# Fitting a minibinder to a CobE/GbiG domain

The target is a CobE/GbiG C-terminal domain-containing protein from Pseudomonadota: MSLGSRRVALGLGCDRGTPEATIAQAVQEALAAAGLAPEQVAAGASITLKADEVGLLAFAERFGLTLTFYPPEVLATVPVPNPSETVRKYTGTPSVSEAAALLAAGTDMSRLLIEKHKLRGPDGRNATVSIALLP

The starting design is a 94-residue minibinder: HEEEEGLSEEGRKEKRKRLLREAFELFFKMEAVGEKIDEQRGKDEEKLRKLEEEFDRLREEFEKVLEEAVKLGDKELRLLMIAMLLILSHYTFF

This is the structural model for those sequences.
């Protein structure tokens, strides 16, 4: 069953210089994995360090997505899943895309539909996408 | 080291100072490796891979220091170190 008319937020991360095409494909794959249509995306977010990434900005413009950029100290306050170790669950191992998605959606990690989808493009540069369900 | 485990106020202050010093030392080492990673993207893939391995090794050391900060119960130090890792994601996204 699809999520119907439920709205989601994207958390986006990328390597320096990642092309728009890599970001777009990562988003398409993440939405497909979650069973979501592009029209269900209400917002996007990333870290202020990526605010000048041409590929990310171009993707947002083409997709019609409002991007919010959060500073590291804000993202650091957001609890996120730590898939690597139980011992690290209390540290909240940082992830830009997960924390950004949760802030943009105004929710917590129980509503994180896609924790982290990563795509490596042909030039070896990566994009990551997290998807959080809006309340 | 028995005094570090005793939870005295002076012991906690000394451990906080040590952890903070270690965190900054590792942060600047990772920053330096990260700058080299940026220079090598799209160039020498074998050199890039070795630099990424070094960055990962340093990150593991940093995370061990972070774990000690968590065990100390120092919320401010913990948040500072998480922000440092997020800043470092600028060089190699993890």
């Amino acid at each position: 069953m699809s999520l119907g008319s439920r709205r989601v937020a994207l958390g986006l991360g990328c390597d320096r210089g990642t092309p728009e095409a890599t970001i777009a494909q990562a988003v398409q794959e993440a939405l497909a994995a979650a069973g979501l249509a592009p029209e269900q995306v209400a917002a996007g977010a990333s870290i202020t360090l990526k605010a000048d990434e041409v590929g990310l900005l171009a993707f947002a413009e083409r997709f019609g997505l409002t991007l919010t950029f959060y500073p590291p100290e804000v993202l650091a306050t957001v609890p996120v899943p730590n898939p690597s170790e139980t011992v690290r669950k209390y540290t909240g191992t940082p992830s830009v895309s997960e924390a950004a998605a949760l802030l943009a959606a105004g929710t917590d990690m129980s509503r994180l539909l896609i924790e982290k989808h990563k795509l490596r493009g042909p030039d070896g540069r990566n994009a990551t996408v997290s998807i959080a369900l809006l309340p | 080291h028995e005094e570090e485990e005793g939870l005295s106020e002076e012991g906690r202050k000394e451990k906080r100072k040590r952890l903070l010093r270690e965190a900054f030392e590792l942060f600047f080492k990772m920053e330096a490796v990260g700058e080299k990673i940026d220079e090598q993207r799209g160039k020498d893939e074998e050199k890039l891979r070795k630099l990424e391995e070094e960055f990962d090794r340093l990150r593991e050391e940093f995370e061990k220091v972070l774990e000690e900060a968590v065990k100390l119960g120092d919320k401010e130090l913990r948040l500072l170190m998480i922000a440092m890792l997020l800043i470092l994601s600028h060089y190699t996204f993890f």

The site combines helical residues of the target (Pro72, Leu75, Ala76, Val96), strands (Gly13, Cys14, Asn126, Thr128) and loops (Asp15, Arg16, Tyr90, Pro94). The binder meets it with three helices, the loop after helix 1 and a short C-terminal tail.

All structures and binding outcomes here are computed, not measured. Each mutant is compared with its parent, the best design so far, which stays in place unless a mutant beats it. Residues are the binder's unless assigned to the target.

## Helix 3 and its surroundings

Q: Arg78 grazes the target's Tyr90, Ile82 meets its Ala76, Thr91 and Pro94, Phe93 covers its Gly13–Asp15, Val96 and Thr128, and Phe94 brushes its Pro94 and Lys116. True or false: Arg78Ala + Ile82Val + Phe93Ile + Phe94Ile is predicted to bind less tightly than the parent.

A: True. The model cannot place this mutant reliably. Every side chain shrinks, which may cost packing, but no single mutation can be blamed.

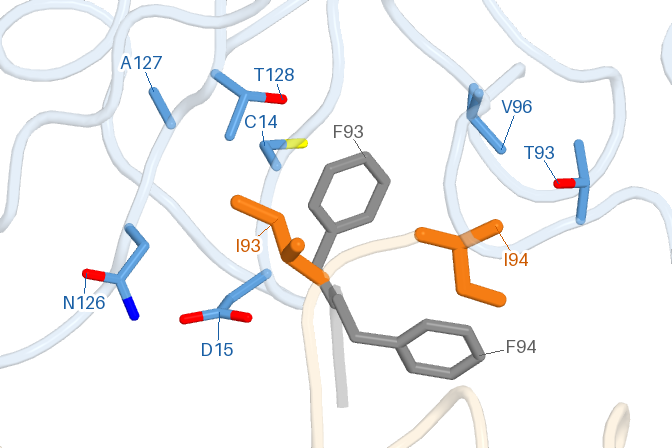
Phe93Ile and Phe94Ile near the target's Cys14, Asp15 and Thr128, with old side chains grey, new ones orange and target residues blue. Here and below, any dashes link polar atoms that lie close in one sampled model; the description keeps to bonds found in a majority of the models.

Q: Leu86 nestles among the target's Pro72, Leu75, Ala76 and Pro94–Val96. Is Leu86Phe a weaker or stronger predicted partner?

A: Stronger, it appears, and it becomes the parent. Phe86 keeps those neighbours except Pro72. A ring is plausible on this largely nonpolar patch, though the contacts do not explain the gain.

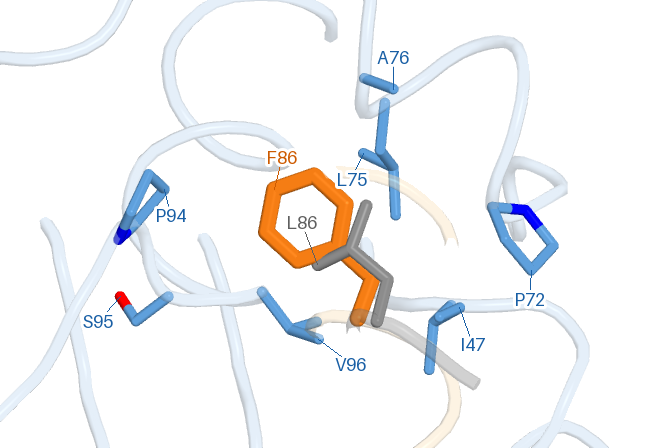
Leu86Phe among the target's Pro72, Leu75, Ala76 and Val96.

Q: Leu48 skims the target's Arg120, Leu66 has no lasting partner, Leu79 touches the target's Ala76, and Phe86 occupies the nonpolar patch. Does Leu48Ala + Leu66Tyr + Leu79Met + Phe86Tyr favour binding or disfavour it?

A: Disfavours it, in the prediction, and no dependable complex emerges. Burying a hydroxyl at 86 could be costly, but the other mutations may matter as much.

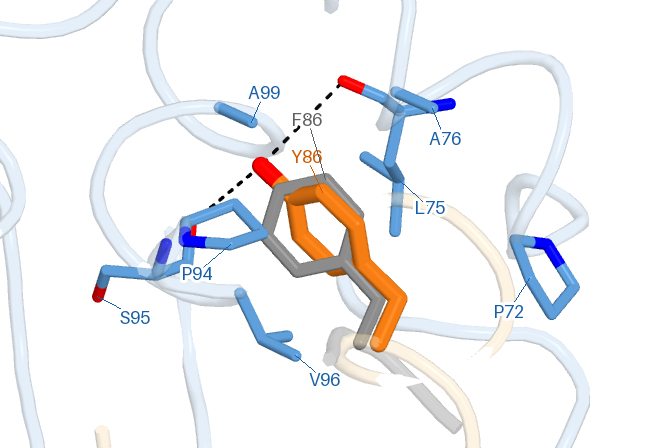
Phe86Tyr near the target's Leu75, Pro94 and Val96.

Q: Phe86 rests against the target's Leu75, Ala76 and Pro94–Val96. True or false: Phe86Trp binds less tightly in the model.

A: True, by a wide margin, and its position on the target is uncertain. The double ring is probably too bulky for this space.

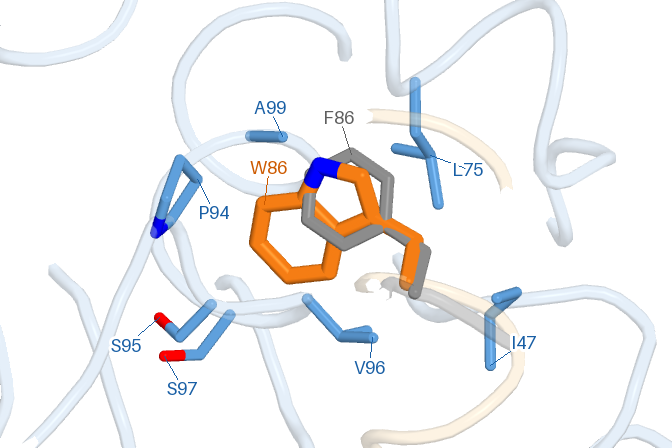
Phe86Trp, laid onto the parent's pose, near the target's Ile47, Leu75 and Val96.

Q: Ala83 sits against the target's Pro72. Is Ala83Lys expected to be a weaker or stronger partner?

A: Weaker, it appears, with no convincing placement. A long, charged side chain likely fits poorly where a methyl group meets the proline ring.

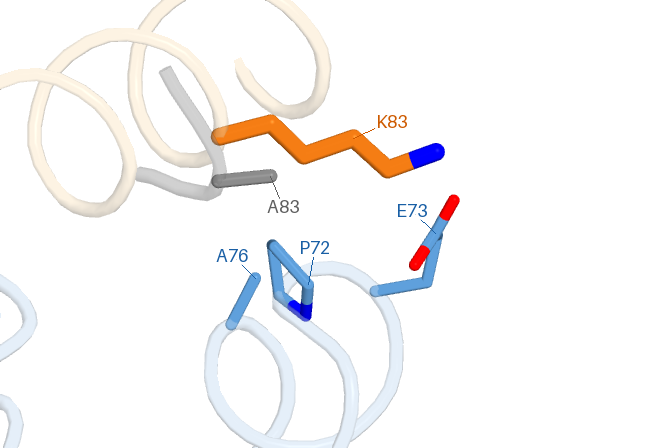
Ala83Lys beside the target's Pro72, Glu73 and Ala76.

## The tail and the target's strands

Q: In this parent, Phe93 touches the target's Thr128 and hydrogen-bonds through its backbone to the target's Asp15. Does Phe93Ile alone favour binding or disfavour it?

A: Favours it, the model says, and it is carried forward. Ile93 keeps both interactions, reaches the target's Gly13, Cys14, Val96 and Asn126, and adds a backbone hydrogen bond to its Lys118. A compact, branched side chain seems to seat the tail better. The first mutant also carried this change, a reminder that combinations can conceal a useful mutation.

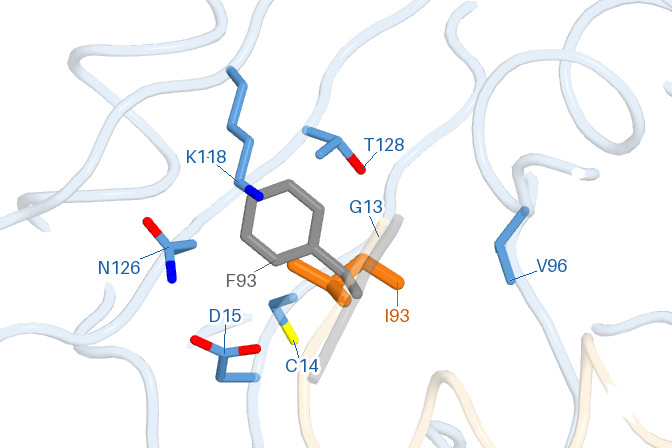
Phe93Ile among the target's Cys14, Val96, Lys118 and Thr128.

Q: Ile93 fills the niche between the target's strands and its Val96. True or false: Ile93Asn lowers predicted affinity.

A: True, sharply. Asn93 hydrogen-bonds to the target's Thr128 but loses its Val96, Asn126 and Lys118. The polar bond apparently cannot replace nonpolar packing.

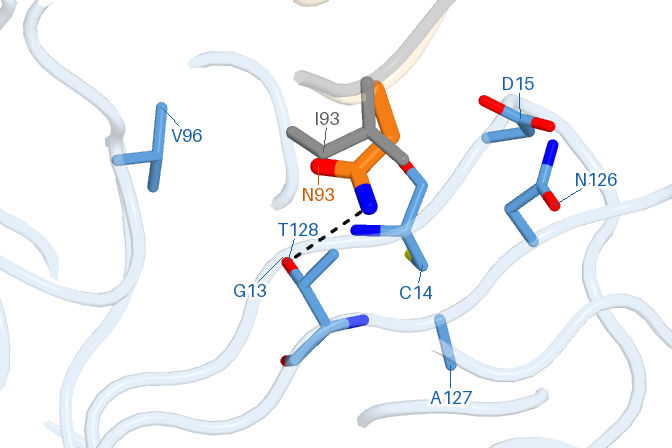
Ile93Asn near the target's Cys14, Asp15 and Thr128.

Q: Arg41 forms a salt bridge with the target's Asp15 and contacts its Gly124 and Arg125. Leu51 has no regular partner, Glu63 hydrogen-bonds to the target's Thr93, and Ile93 holds its niche. Is Arg41Thr + Leu51Ala + Glu63Leu + Ile93Met weaker or stronger in the model?

A: Weaker, it appears. The binder moves, and although Leu63 finds the target's Tyr90 and Thr91, Thr41 only skims its Arg125 and Met93 retains just its Gly13–Asp15. The losses at 41 and 93 are both plausible causes.

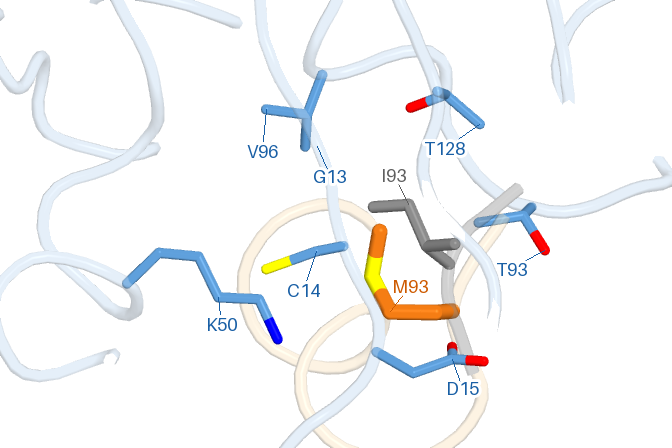
Ile93Met near the target's Gly13, Cys14 and Asp15.

## The connecting loop, helices and tail

Q: Arg41 pairs with the target's Asp15, and Ile82 touches its Ala76 and Pro94, while Leu66 and Leu85 make no consistent contact. Does Arg41Lys + Leu66Met + Ile82Val + Leu85Ala favour binding or disfavour it?

A: Strongly disfavours it, by prediction, and leaves the complex ill-defined. Lysine preserves the charge, so trimming helix 3 is a suspect, but the effects cannot be separated.

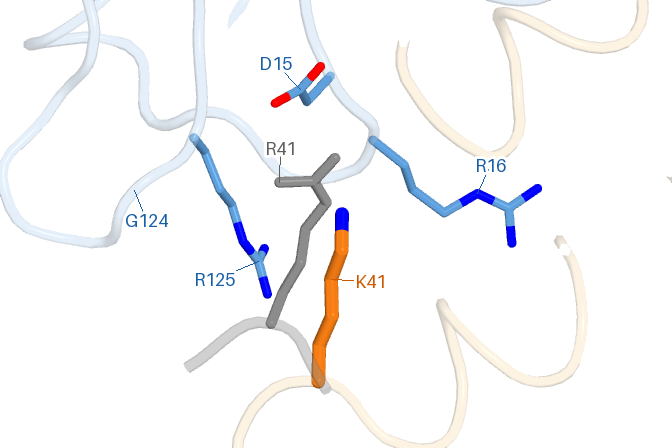
Arg41Lys near the target's Asp15, Gly124 and Arg125.

Q: Tyr91, at the end of helix 3, lightly touches the target's Asp15 and Arg16. True or false: Tyr91Ser is expected to bind less tightly.

A: True, much less. Ser91 still grazes the target's Arg16, but the binder repositions, Arg41 loses its packing, and Glu52 loses a salt bridge to the target's Arg120. The ring may brace the arrangement more than its light contacts suggest.

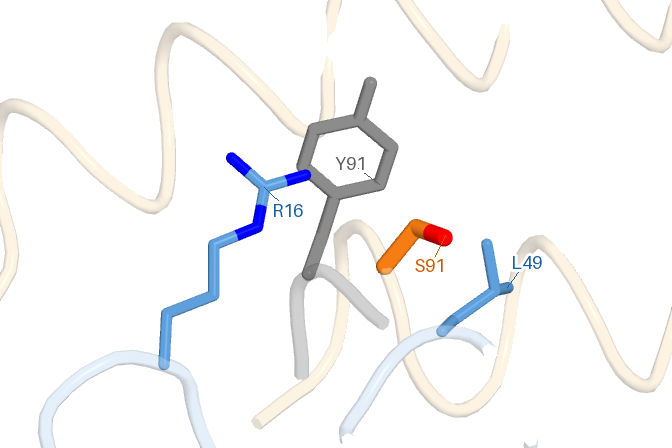
Tyr91Ser beside the target's Arg16 and Leu49.

Q: Glu67, in helix 2, makes no persistent contact with the target. Is Glu67Pro a weaker or stronger predicted partner?

A: Far weaker, it appears, with no trustworthy binding geometry. Proline lacks the backbone NH a helix needs and probably distorts helix 2.

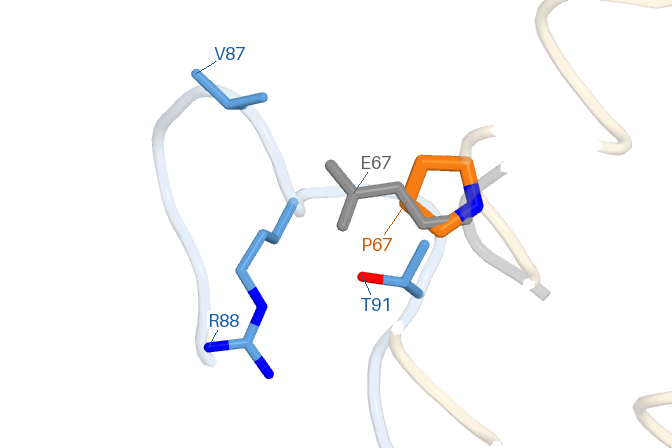
Glu67Pro, laid onto the parent's pose, near the target's Val87, Arg88 and Thr91.

Q: Ile93 contacts the target's Gly13, Cys14, Val96, Asn126 and Thr128. Does Ile93Thr favour binding or disfavour it?

A: Disfavours it in the model, though less than asparagine does. Thr93 keeps the backbone bonds and hydrogen-bonds to the target's Thr128, but loses its Gly13 and Val96. Branching may preserve the tail's shape while the smaller, polar side chain underfills the niche.

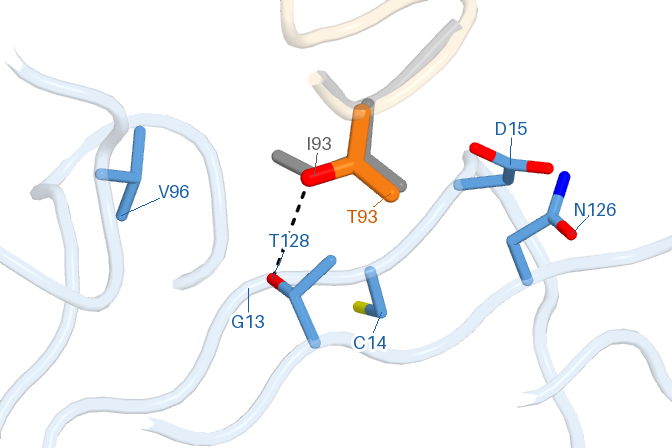
Ile93Thr among the target's Cys14, Val96, Asn126 and Thr128.

Q: Arg41 pairs with the target's Asp15, Val70 touches its Tyr90, Leu79 meets its Ala76, and His90 hydrogen-bonds to its Arg16 and Lys50. True or false: Arg41His + Val70Phe + Leu79Ile + His90Gln weakens predicted binding.

A: False; it is predicted to bind more tightly and becomes the parent. His41 gives up the salt bridge but stays against the target's Arg125, and Ile79 makes only glancing contact. Phe70 spreads across the target's Val80 and Arg88–Tyr90, while Gln90 adds a backbone-to-backbone bond with its Arg16. Either addition could help, but neither is tested alone.

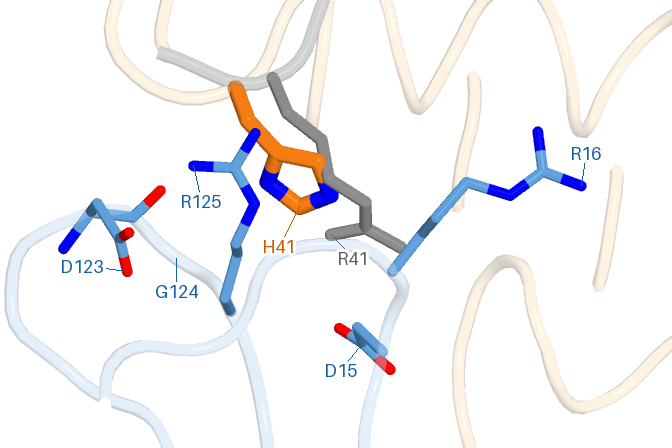
Arg41His near the target's Asp15, Asp123 and Arg125.

## Around the rim

Q: Thr92, in the tail, brushes the target's Asp15 and Asn126. Is Thr92Lys weaker or stronger in the model?

A: Weaker, it appears. Lys92 lands near the target's Lys118, so like charges probably repel. Phe70 also loses the target's Lys89.

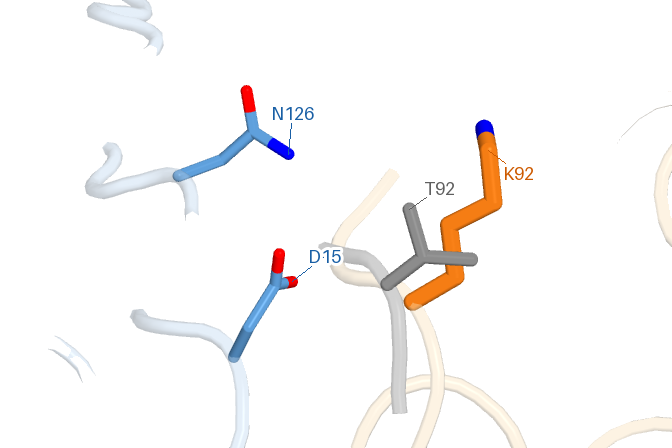
Thr92Lys beside the target's Asp15 and Asn126.

Q: Glu63, in helix 2, now just reaches the target's Tyr90. Does Glu63Lys favour binding or disfavour it?

A: Heavily disfavours it, the prediction says. Lys63 meets the target's Thr91, but Leu66 and Glu67 leave its Tyr90, and Phe70 leaves its Lys89. Reversing the charge may unsettle helix 2 beside this basic stretch.

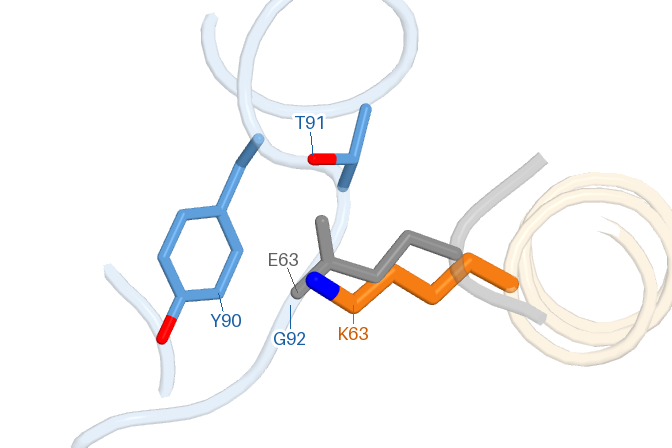
Glu63Lys near the target's Tyr90, Thr91 and Gly92.

Q: The terminal Phe94 skims the target's Ser95, Val96 and Lys116. True or false: Phe94Tyr is predicted to bind less tightly.

A: True, and the drop is large. Tyr94 lies against the target's Thr93, while helix 2 loses contacts with its Arg88–Tyr90. Why one hydroxyl costs so much is unclear from the contacts.

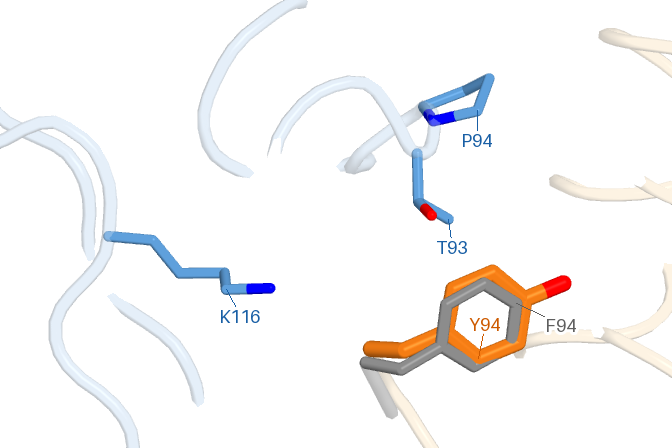
Phe94Tyr near the target's Thr93, Pro94 and Lys116.

Q: His41 leans on the target's Arg125. Is His41Asp a weaker or stronger predicted partner?

A: Weaker, it appears. Asp41 finds no stable partner, and the binder settles differently. Aspartate may be too short to replace the packing, and the target's Asp15 and Asp123 could repel it.

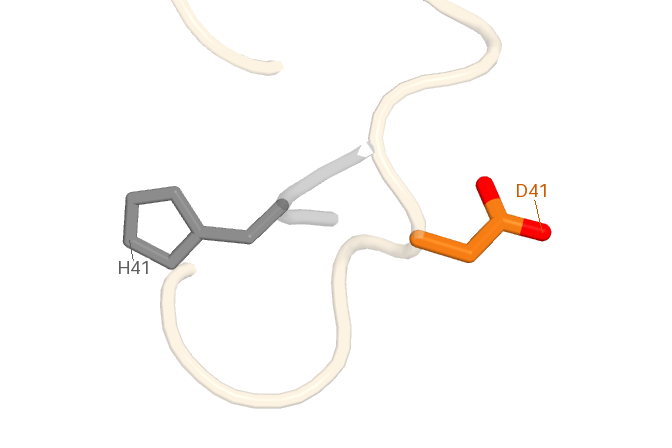
His41Asp, with the parent laid onto the mutant's pose and no target residue close enough to draw.

## The helix faces

Q: In this parent, Glu67 lies against the target's Tyr90. Does Glu67Leu favour binding or disfavour it?

A: Disfavours it in the model, though less than proline did earlier. Leu67 touches the target's Val87 instead, and Lys71 loses a backbone hydrogen bond to its Arg88. Leucine suits a helix, but this edge may prefer a polar residue.

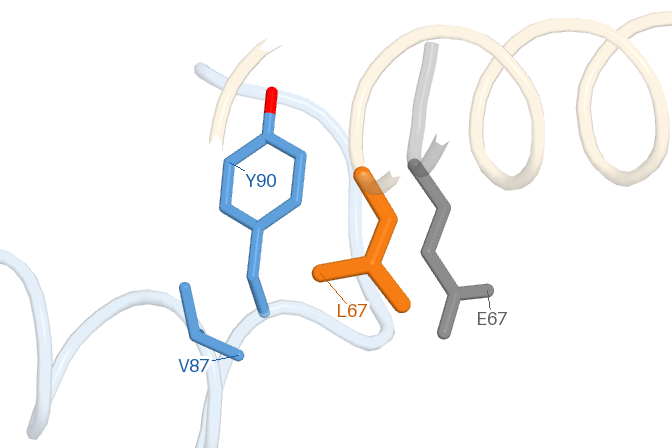
Glu67Leu near the target's Val87 and Tyr90.

Q: Phe86 now contacts the target's Leu75, Ala76, Thr93, Ser95 and Val96. True or false: reverting with Phe86Leu lowers predicted affinity.

A: False; predicted binding tightens, and the mutation is kept. Leu86 regains the target's Pro72, Ile79 gains its Thr77 and Ile82 its Pro94, although helix 2 sheds some contacts. Phenylalanine won earlier, so the better fit here seems to depend on the rest of the binder.

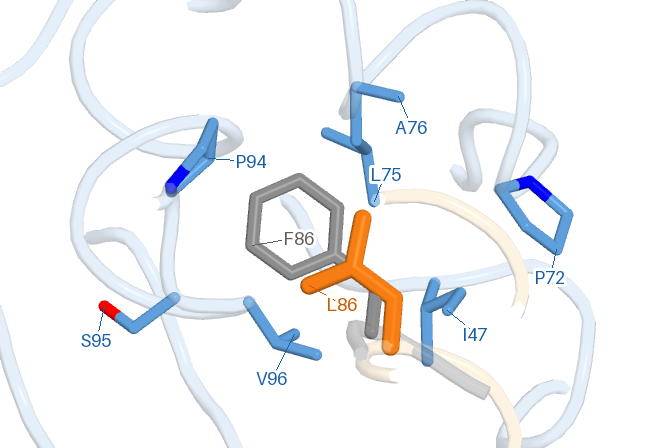
Phe86Leu among the target's Pro72, Leu75, Ala76 and Val96.

## What the target wants

The best design carries Arg41His + Val70Phe + Leu79Ile + His90Gln + Phe93Ile. Its modelled interface is confident, and it is predicted to bind far better than the start: HEEEEGLSEEGRKEKRKRLLREAFELFFKMEAVGEKIDEQHGKDEEKLRKLEEEFDRLREEFEKVLEEAFKLGDKELRILMIAMLLILSQYTIF

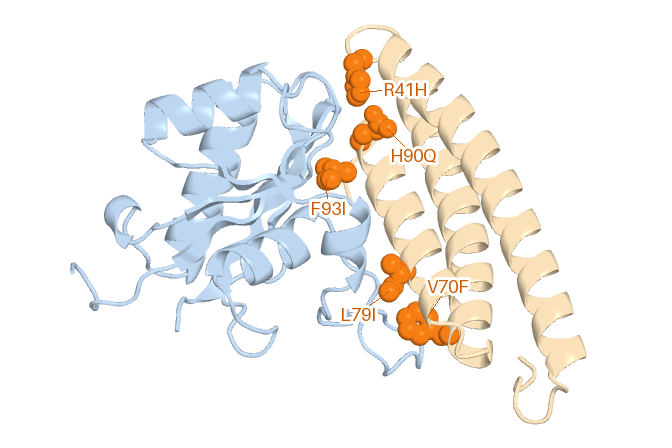
The final complex, with the target pale blue, the binder pale orange and side chains that differ from the start as orange spheres.

The predictions favour a nonpolar face on helix 3: Ile82, a small Ala83, Ile87, and leucine or phenylalanine at 86 depending on context. This face covers the target's Pro72, Leu75, Ala76 and Val96. In the tail, they favour isoleucine at 93, tucked against the target's strands with backbone bonds to its Asp15 and Lys118.

Around that core, the modelled interface uses Glu35, Asp38, Gln90 and Tyr91 at the target's Arg16, Glu52 at its Arg120, His41 at its Arg125 and Phe70 at its Tyr90. His41, Phe70 and Gln90 arrive together with Ile79, so their individual worth is uncertain.

The predictions argue against tryptophan at 86, polar residues at 93, lysine at 63, 83 or 92, aspartate at 41, and proline or leucine at 67. They also favour leaving Tyr91 and Phe94 in place, however light their contacts look.